An exposed tryptophan marked the site on the target, an S23 ribosomal protein from Veillonellaceae, or possibly one domain of it. Its broad indole ring sat on a largely helical surface, among charged and hydrophobic neighbours. The binder was a nanobody of 125 residues. All structures and binding effects described here were computed, and none was measured.

Target sequence: MNYRRMIVWQKAMQLIDMTYDVVWRLPSEELYALSSQMRRAVVSIASNIAEGTGRGTDKDLRHFMTIARGSATELETQFLICLRLHYMTAEEIRPCMLLLDEIRRMLTILSIRGKA

Starting nanobody: QVQLQESGGGLVQAGGSLRLSCAASGGTISSYSMGWFRQAPGKEREFVAASSRYTGLGYYADSVRGRFTISRDNAKNTVYLEMNSLKPEDTAVYYCAATTAKSRGLLYPENYLFWGQGTQVTVSS

This is the structural model for those sequences.
């Protein structure tokens, strides 16, 4: 099946749009630091979801969903860093954090699916 | 087809405040990033502020940062520009506009699809 019909992938693509908004708000000294890391992490979530649905096995699916979940946890930390450094308020990051939590829960389910 | 109508302009003393409104019809503002631009006599239209459709976060020209706040009310299909600590240099016609552009594309008026008629803001010293 086409990974583009998966809800978790669609939500990961939505999170990309939101994360790039956040990155634009960060100060220019973060361009090659936090900003770069956040872009890489959010792209990795969507990319690994797509990779896991390729022509592999259930084991490959679980493997790449685990990698995507790791990237989701990394991005969560990076949003919390934005809050800690006062780049964003709690209310400003809340929509990103809610979507990220939803994605992470879906990835958790997919990372253990079919395990014997 | 989205139609935009600005209101709230007028004459104000330096240091004063105004709130501009931009009411949309024929479409919903939640489908667009929304921007405010201004044009003073003899100058090109310049970016003032924008609100992302994806996060609702506000972005501001350096000249207005800390003084102006963009916001949106999706229920009223309206975008606002709260302008505080106004200066004579803020005197201009203010335009509301809508775009599907992303990220830094919001800064450029050529990326905006729909425009209001403008509202005059005059700041006297």

Residues are numbered sequentially along each chain, not by an antibody scheme. The tryptophan, target W24, lay against R104, L106 and L107 of the nanobody's CDR3 loop, whose K102 formed a salt bridge with target D17. In CDR2, S52 and T55 hydrogen-bonded to target D21, while Y54, L57 and Y59 covered the surrounding surface. Each round altered the best design so far, called the reference, and was compared with it.

## Round 1: position 29

I29→F, in CDR1, left predicted binding about the same. Neither the isoleucine nor the phenylalanine made lasting contact with the target, so the larger ring apparently had nothing to engage. The starting design remained the reference.

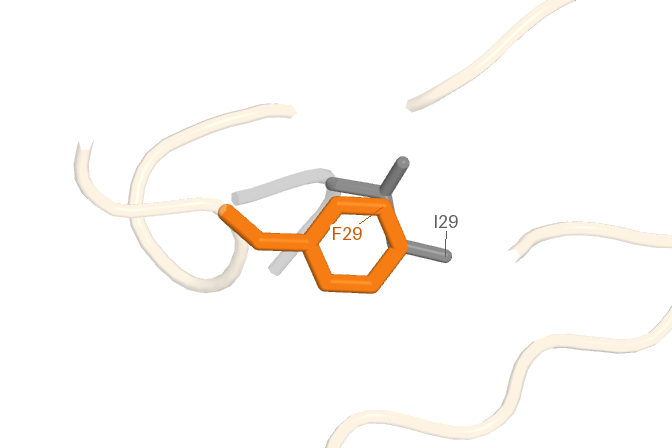
The I29→F change, with no target residue near enough to draw; close-ups show the old side chain in gray, the new in orange and target residues in blue. The close-ups each come from a single predicted structure, whose polar contacts are dashed; only those that persist from model to model count as bonds in the text.

## Round 2: positions 103 and 104

S103→F and R104→K, made together in CDR3, gave a predicted gain. The small serine had only grazed target W24, whereas the phenylalanine rested against target D17 and Y20. At 104, lysine lay against W24 as arginine had, preserving a long, positively charged side chain.

The added aromatic packing was a plausible source of the gain, although neither change was tested alone. Both were carried forward.

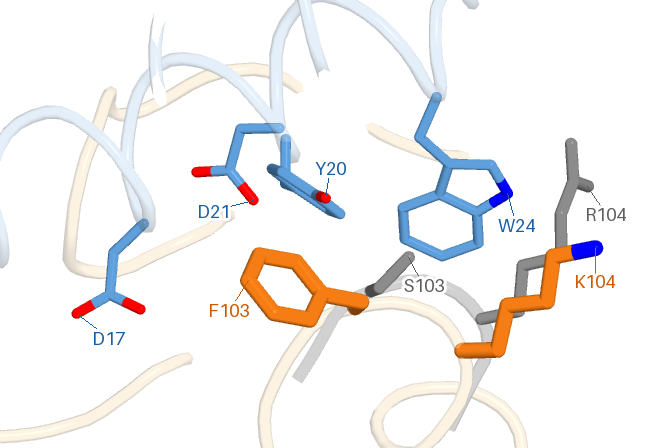
S103→F and R104→K beside target D17, Y20, D21 and W24.

## Round 3: position 59

Y59→D, in CDR2, made the nanobody much less likely to bind, by the model. The tyrosine had hydrogen-bonded to the backbone of target D21 and leaned on W24 and R25. With aspartate, no reliable bound arrangement emerged.

Although target R25 offered an opposite charge, aspartate may have been too short to replace the tyrosine's contacts, and it may have been repelled by D21. The change was discarded.

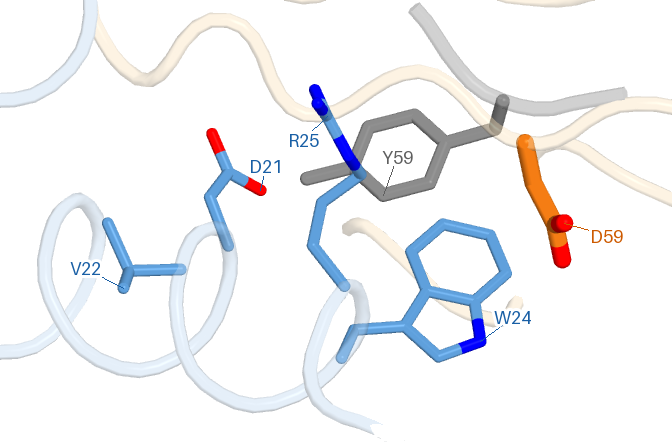
Y59→D, laid onto the earlier design's pose, near target D21, V22, W24 and R25.

## Round 4: positions 106 and 107

A predicted loss followed the CDR3 changes L106→Y and L107→V. L106 had only brushed target W24 in this reference, and the tyrosine both packed against that ring and hydrogen-bonded to target D21. Valine at 107, however, lost the leucine's contact with W24, and the nanobody's L57 came away from D21.

The shorter valine may have cost more than the tyrosine supplied, or the tyrosine may have unsettled its neighbours. The paired changes left this unresolved, and neither was kept.

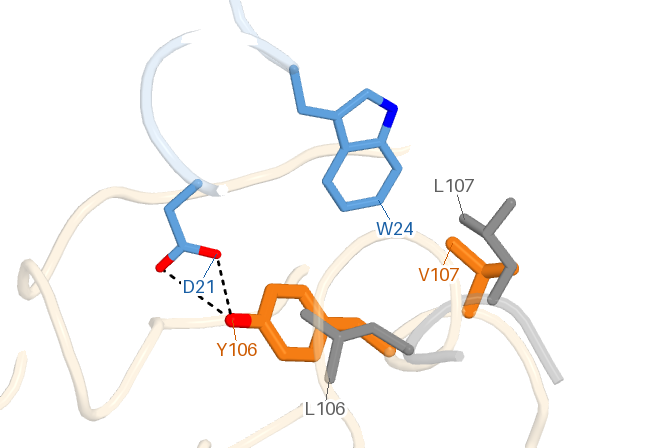
L106→Y and L107→V with target D21 and W24.

## Round 5: position 59

With Y59→Q, the nanobody was more likely to bind, by the model. Glutamine gave up the tyrosine's hydrogen bond to the target D21 backbone, but stayed against W24 and formed a hydrogen bond to R25. Nearby, the nanobody's Y54 gained contact with D21 as L57 lost it.

An aromatic ring was evidently dispensable here. Glutamine is longer than aspartate and uncharged, which probably let it reach R25 without bringing another negative charge near D21. This design became the reference.

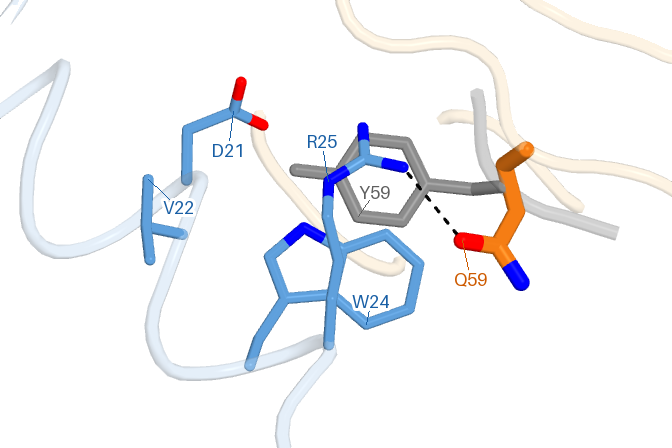
Y59→Q among target D21, V22, W24 and R25.

## Round 6: position 103

F103→W produced a large predicted loss. By now the phenylalanine contacted target D17, Y20, D21 and W24. Tryptophan retained Y20 and W24 and hydrogen-bonded to the Y20 backbone, but lost the two aspartates.

Other nanobody residues shifted too. Q59 traded its hydrogen bond to target R25 for simple packing, L57 replaced Y54 against D21, and K102 added packing against D17. The bulkier ring may have disturbed the fit of both loops, at a cost the new contacts did not repay. F103 stayed.

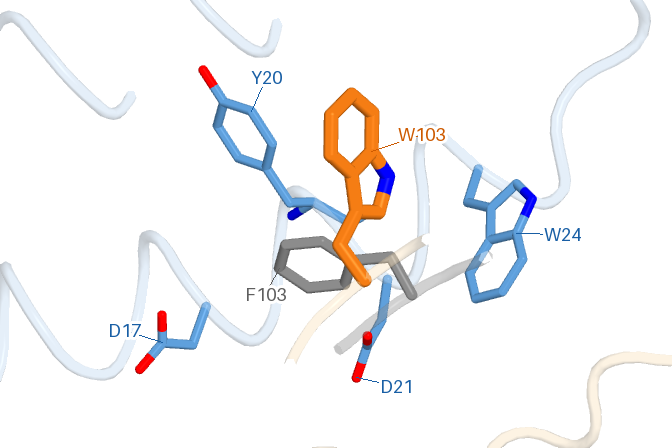
F103→W against target D17, Y20, D21 and W24.

## Round 7: position 54

The CDR2 change Y54→L brought a predicted gain. Tyrosine had touched target D17, M18 and D21, whereas leucine touched only the two aspartates. The contacts alone did not explain the improvement, though a smaller side chain may have sat more comfortably against the helix. L54 joined the reference.

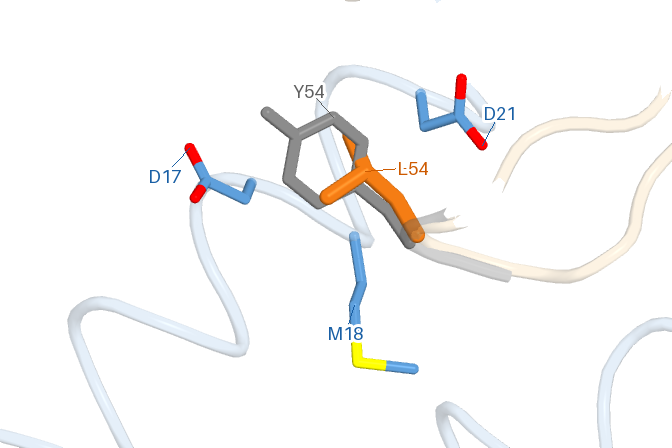
Y54→L next to target D17, M18 and D21.

## Round 8: positions 58 and 106

Together, G58→S in CDR2 and L106→I in CDR3 made binding more likely, by the model. Serine preserved the glycine's backbone hydrogen bond to target R25. At 106, the leucine had by this stage only skimmed R25, while isoleucine settled against target W24.

Isoleucine's branching may have presented a better surface to the indole, and serine may have steadied its loop by being less flexible than glycine. Their contributions could not be separated, and both were retained.

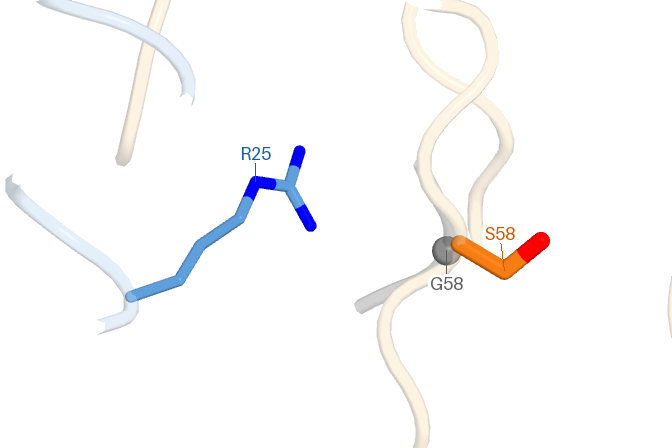
G58→S beside target R25.

## Round 9: position 106

I106→D led to a large predicted loss. Aspartate abandoned the isoleucine's packing on target W24 and made only glancing contact with R25. The nanobody's F103 and L107 also lost W24, and Q59 lost its hydrogen bond to R25.

A carboxylate is a poor substitute for hydrocarbon beside an indole, and it seemed to loosen the whole cluster around that ring. The reference kept I106.

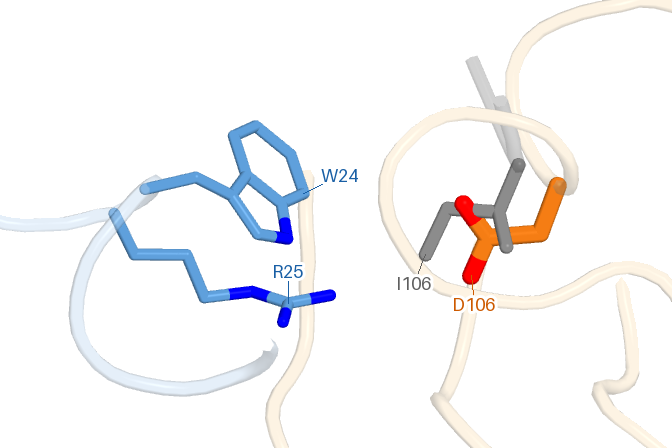
I106→D with target W24 and R25.

## Round 10: positions 57 and 103

The pairing of L57→W with F103→K was far less likely to bind, by the model. L57 had nestled against target V22, R25, M88 and E92, while F103 had spanned D17, Y20, D21 and W24. The variant could not be placed on the target with confidence.

Tryptophan may have crowded the leucine's space, and lysine lacked the phenylalanine's flat surface. Either could have been responsible, and both were dropped.

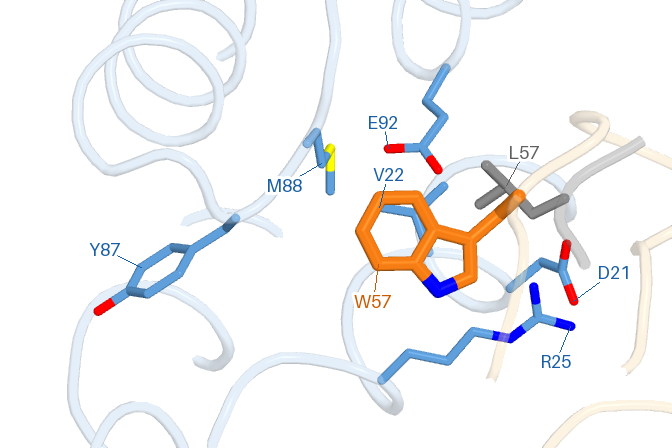
L57→W amid target D21, V22, R25, Y87, M88 and E92.

## Round 11: position 57

For L57→D, the predicted loss was large. The leucine's contacts with target V22, R25, M88 and E92 gave way to a complex too uncertain to interpret. Aspartate would have put a charge against the nonpolar V22 and M88 and close to the acidic E92, probably outweighing any attraction to R25. Leucine was retained.

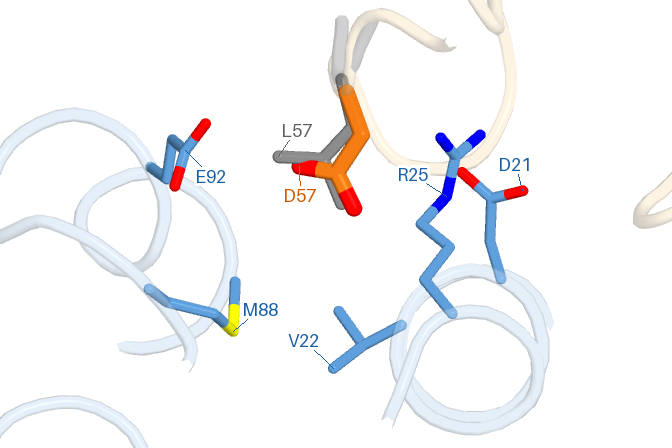
L57→D, superimposed on the earlier design's pose, with target D21, V22, R25, M88 and E92.

## Round 12: positions 55 and 103

T55→L combined with F103→K caused a large predicted loss. Threonine had packed against target M18 and D21 and hydrogen-bonded to D21, a bond that leucine's side chain could not make. Lysine again removed the ring at 103, and the model found no dependable pose.

Because F103→K was shared with round 10, it might have accounted for both losses, but it was never tried alone. The cost of T55→L therefore stayed uncertain, and the reference was unchanged.

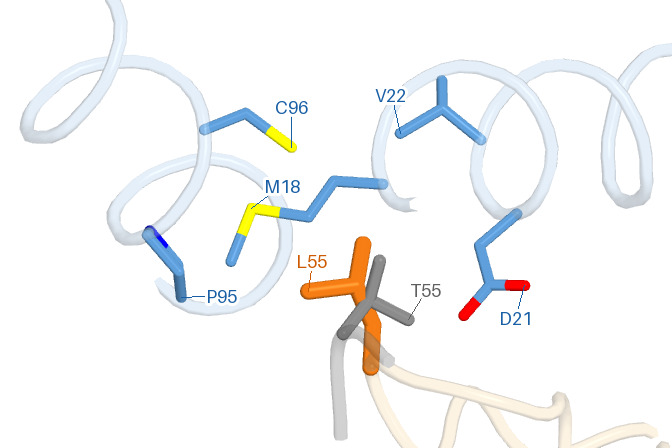
T55→L near target M18, D21, V22, P95 and C96.

## Round 13: position 104

K104→E left the nanobody much less likely to bind, by the model. Both side chains lay against target W24, so packing did not explain the difference.

Charge offered a likelier reason. Lysine, like the original arginine, could interact favourably with an aromatic ring and complement a site containing target D17 and D21. Glutamate could do neither, and it was not adopted.

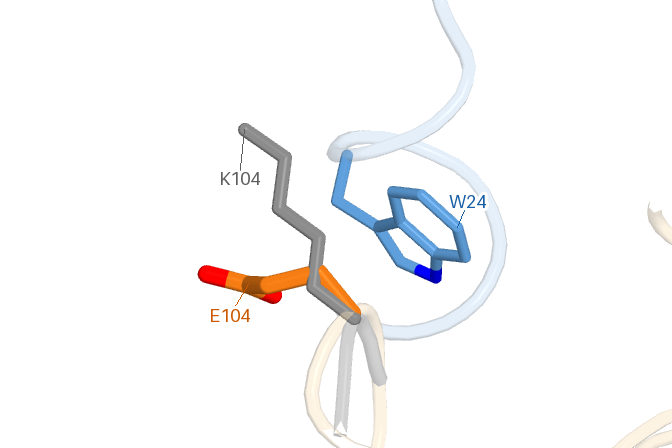
K104→E alongside target W24.

## Round 14: position 57

L57→S resulted in a large predicted loss. Where leucine had lain against target V22, R25, M88 and E92, the serine variant yielded no trustworthy placement. Since serine is neutral, charge repulsion could not explain every loss at this position. More probably, both serine and aspartate lacked the hydrophobic bulk to fill the space. L57 remained.

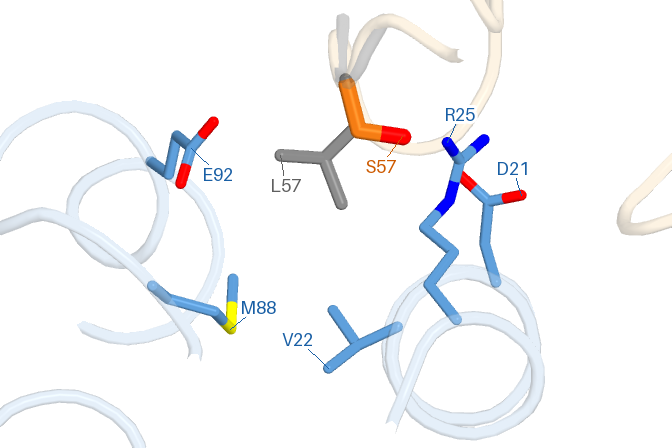
L57→S, placed on the earlier design's pose, among target D21, V22, R25, M88 and E92.

## Round 15: position 103

With F103→E came a large predicted loss. Glutamate still touched target Y20 and W24, but lost the phenylalanine's contacts with D17 and D21. Its negative charge was probably unwelcome beside those aspartates, and its narrow chain offered less surface to the aromatic residues. The change was rejected.

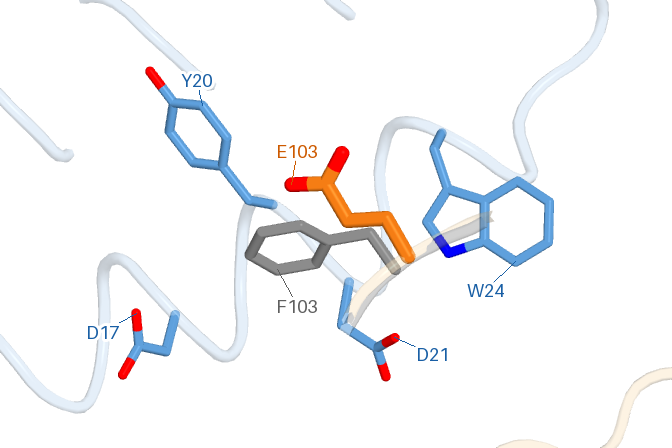
F103→E with target D17, Y20, D21 and W24.

## The resulting design

The best design overall was the one from round 8, carrying Y54→L, G58→S, Y59→Q, S103→F, R104→K and L106→I. By the model, it was far more likely to bind than the starting nanobody, and its interface was predicted with confidence.

Final nanobody: QVQLQESGGGLVQAGGSLRLSCAASGGTISSYSMGWFRQAPGKEREFVAASSRLTGLSQYADSVRGRFTISRDNAKNTVYLEMNSLKPEDTAVYYCAATTAKFKGILYPENYLFWGQGTQVTVSS

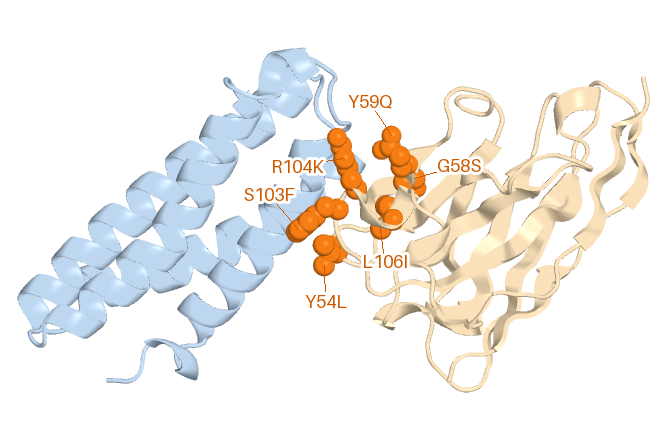
The whole final complex, with the target in pale blue, the nanobody in pale orange and side chains that differ from the start as orange spheres.

## What the predictions favoured

The predictions favoured surrounding target W24 with the nanobody's Q59, F103, K104, I106 and L107. Position 103 was best served by phenylalanine, which also reached target D17, Y20 and D21. Position 104 suited a positive charge, and 106 and 107 suited aliphatic side chains long enough to meet the indole. In CDR2, they favoured leucine at 57 against target V22 and M88, leucine over tyrosine at 54, and a neutral glutamine at 59 able to hydrogen-bond to target R25.

Polar contacts completed the interface: nanobody S52 and T55 to target D21, K102 to D17, and the backbone of 58 to R25. These persisted in the best design, though their individual worth was never isolated.

The clearest thing to avoid was added negative charge, which brought large predicted losses at nanobody positions 57, 59, 103, 104 and 106. The predictions also disfavoured a small polar residue at 57 and a bulkier ring at 103, even one that added a hydrogen bond.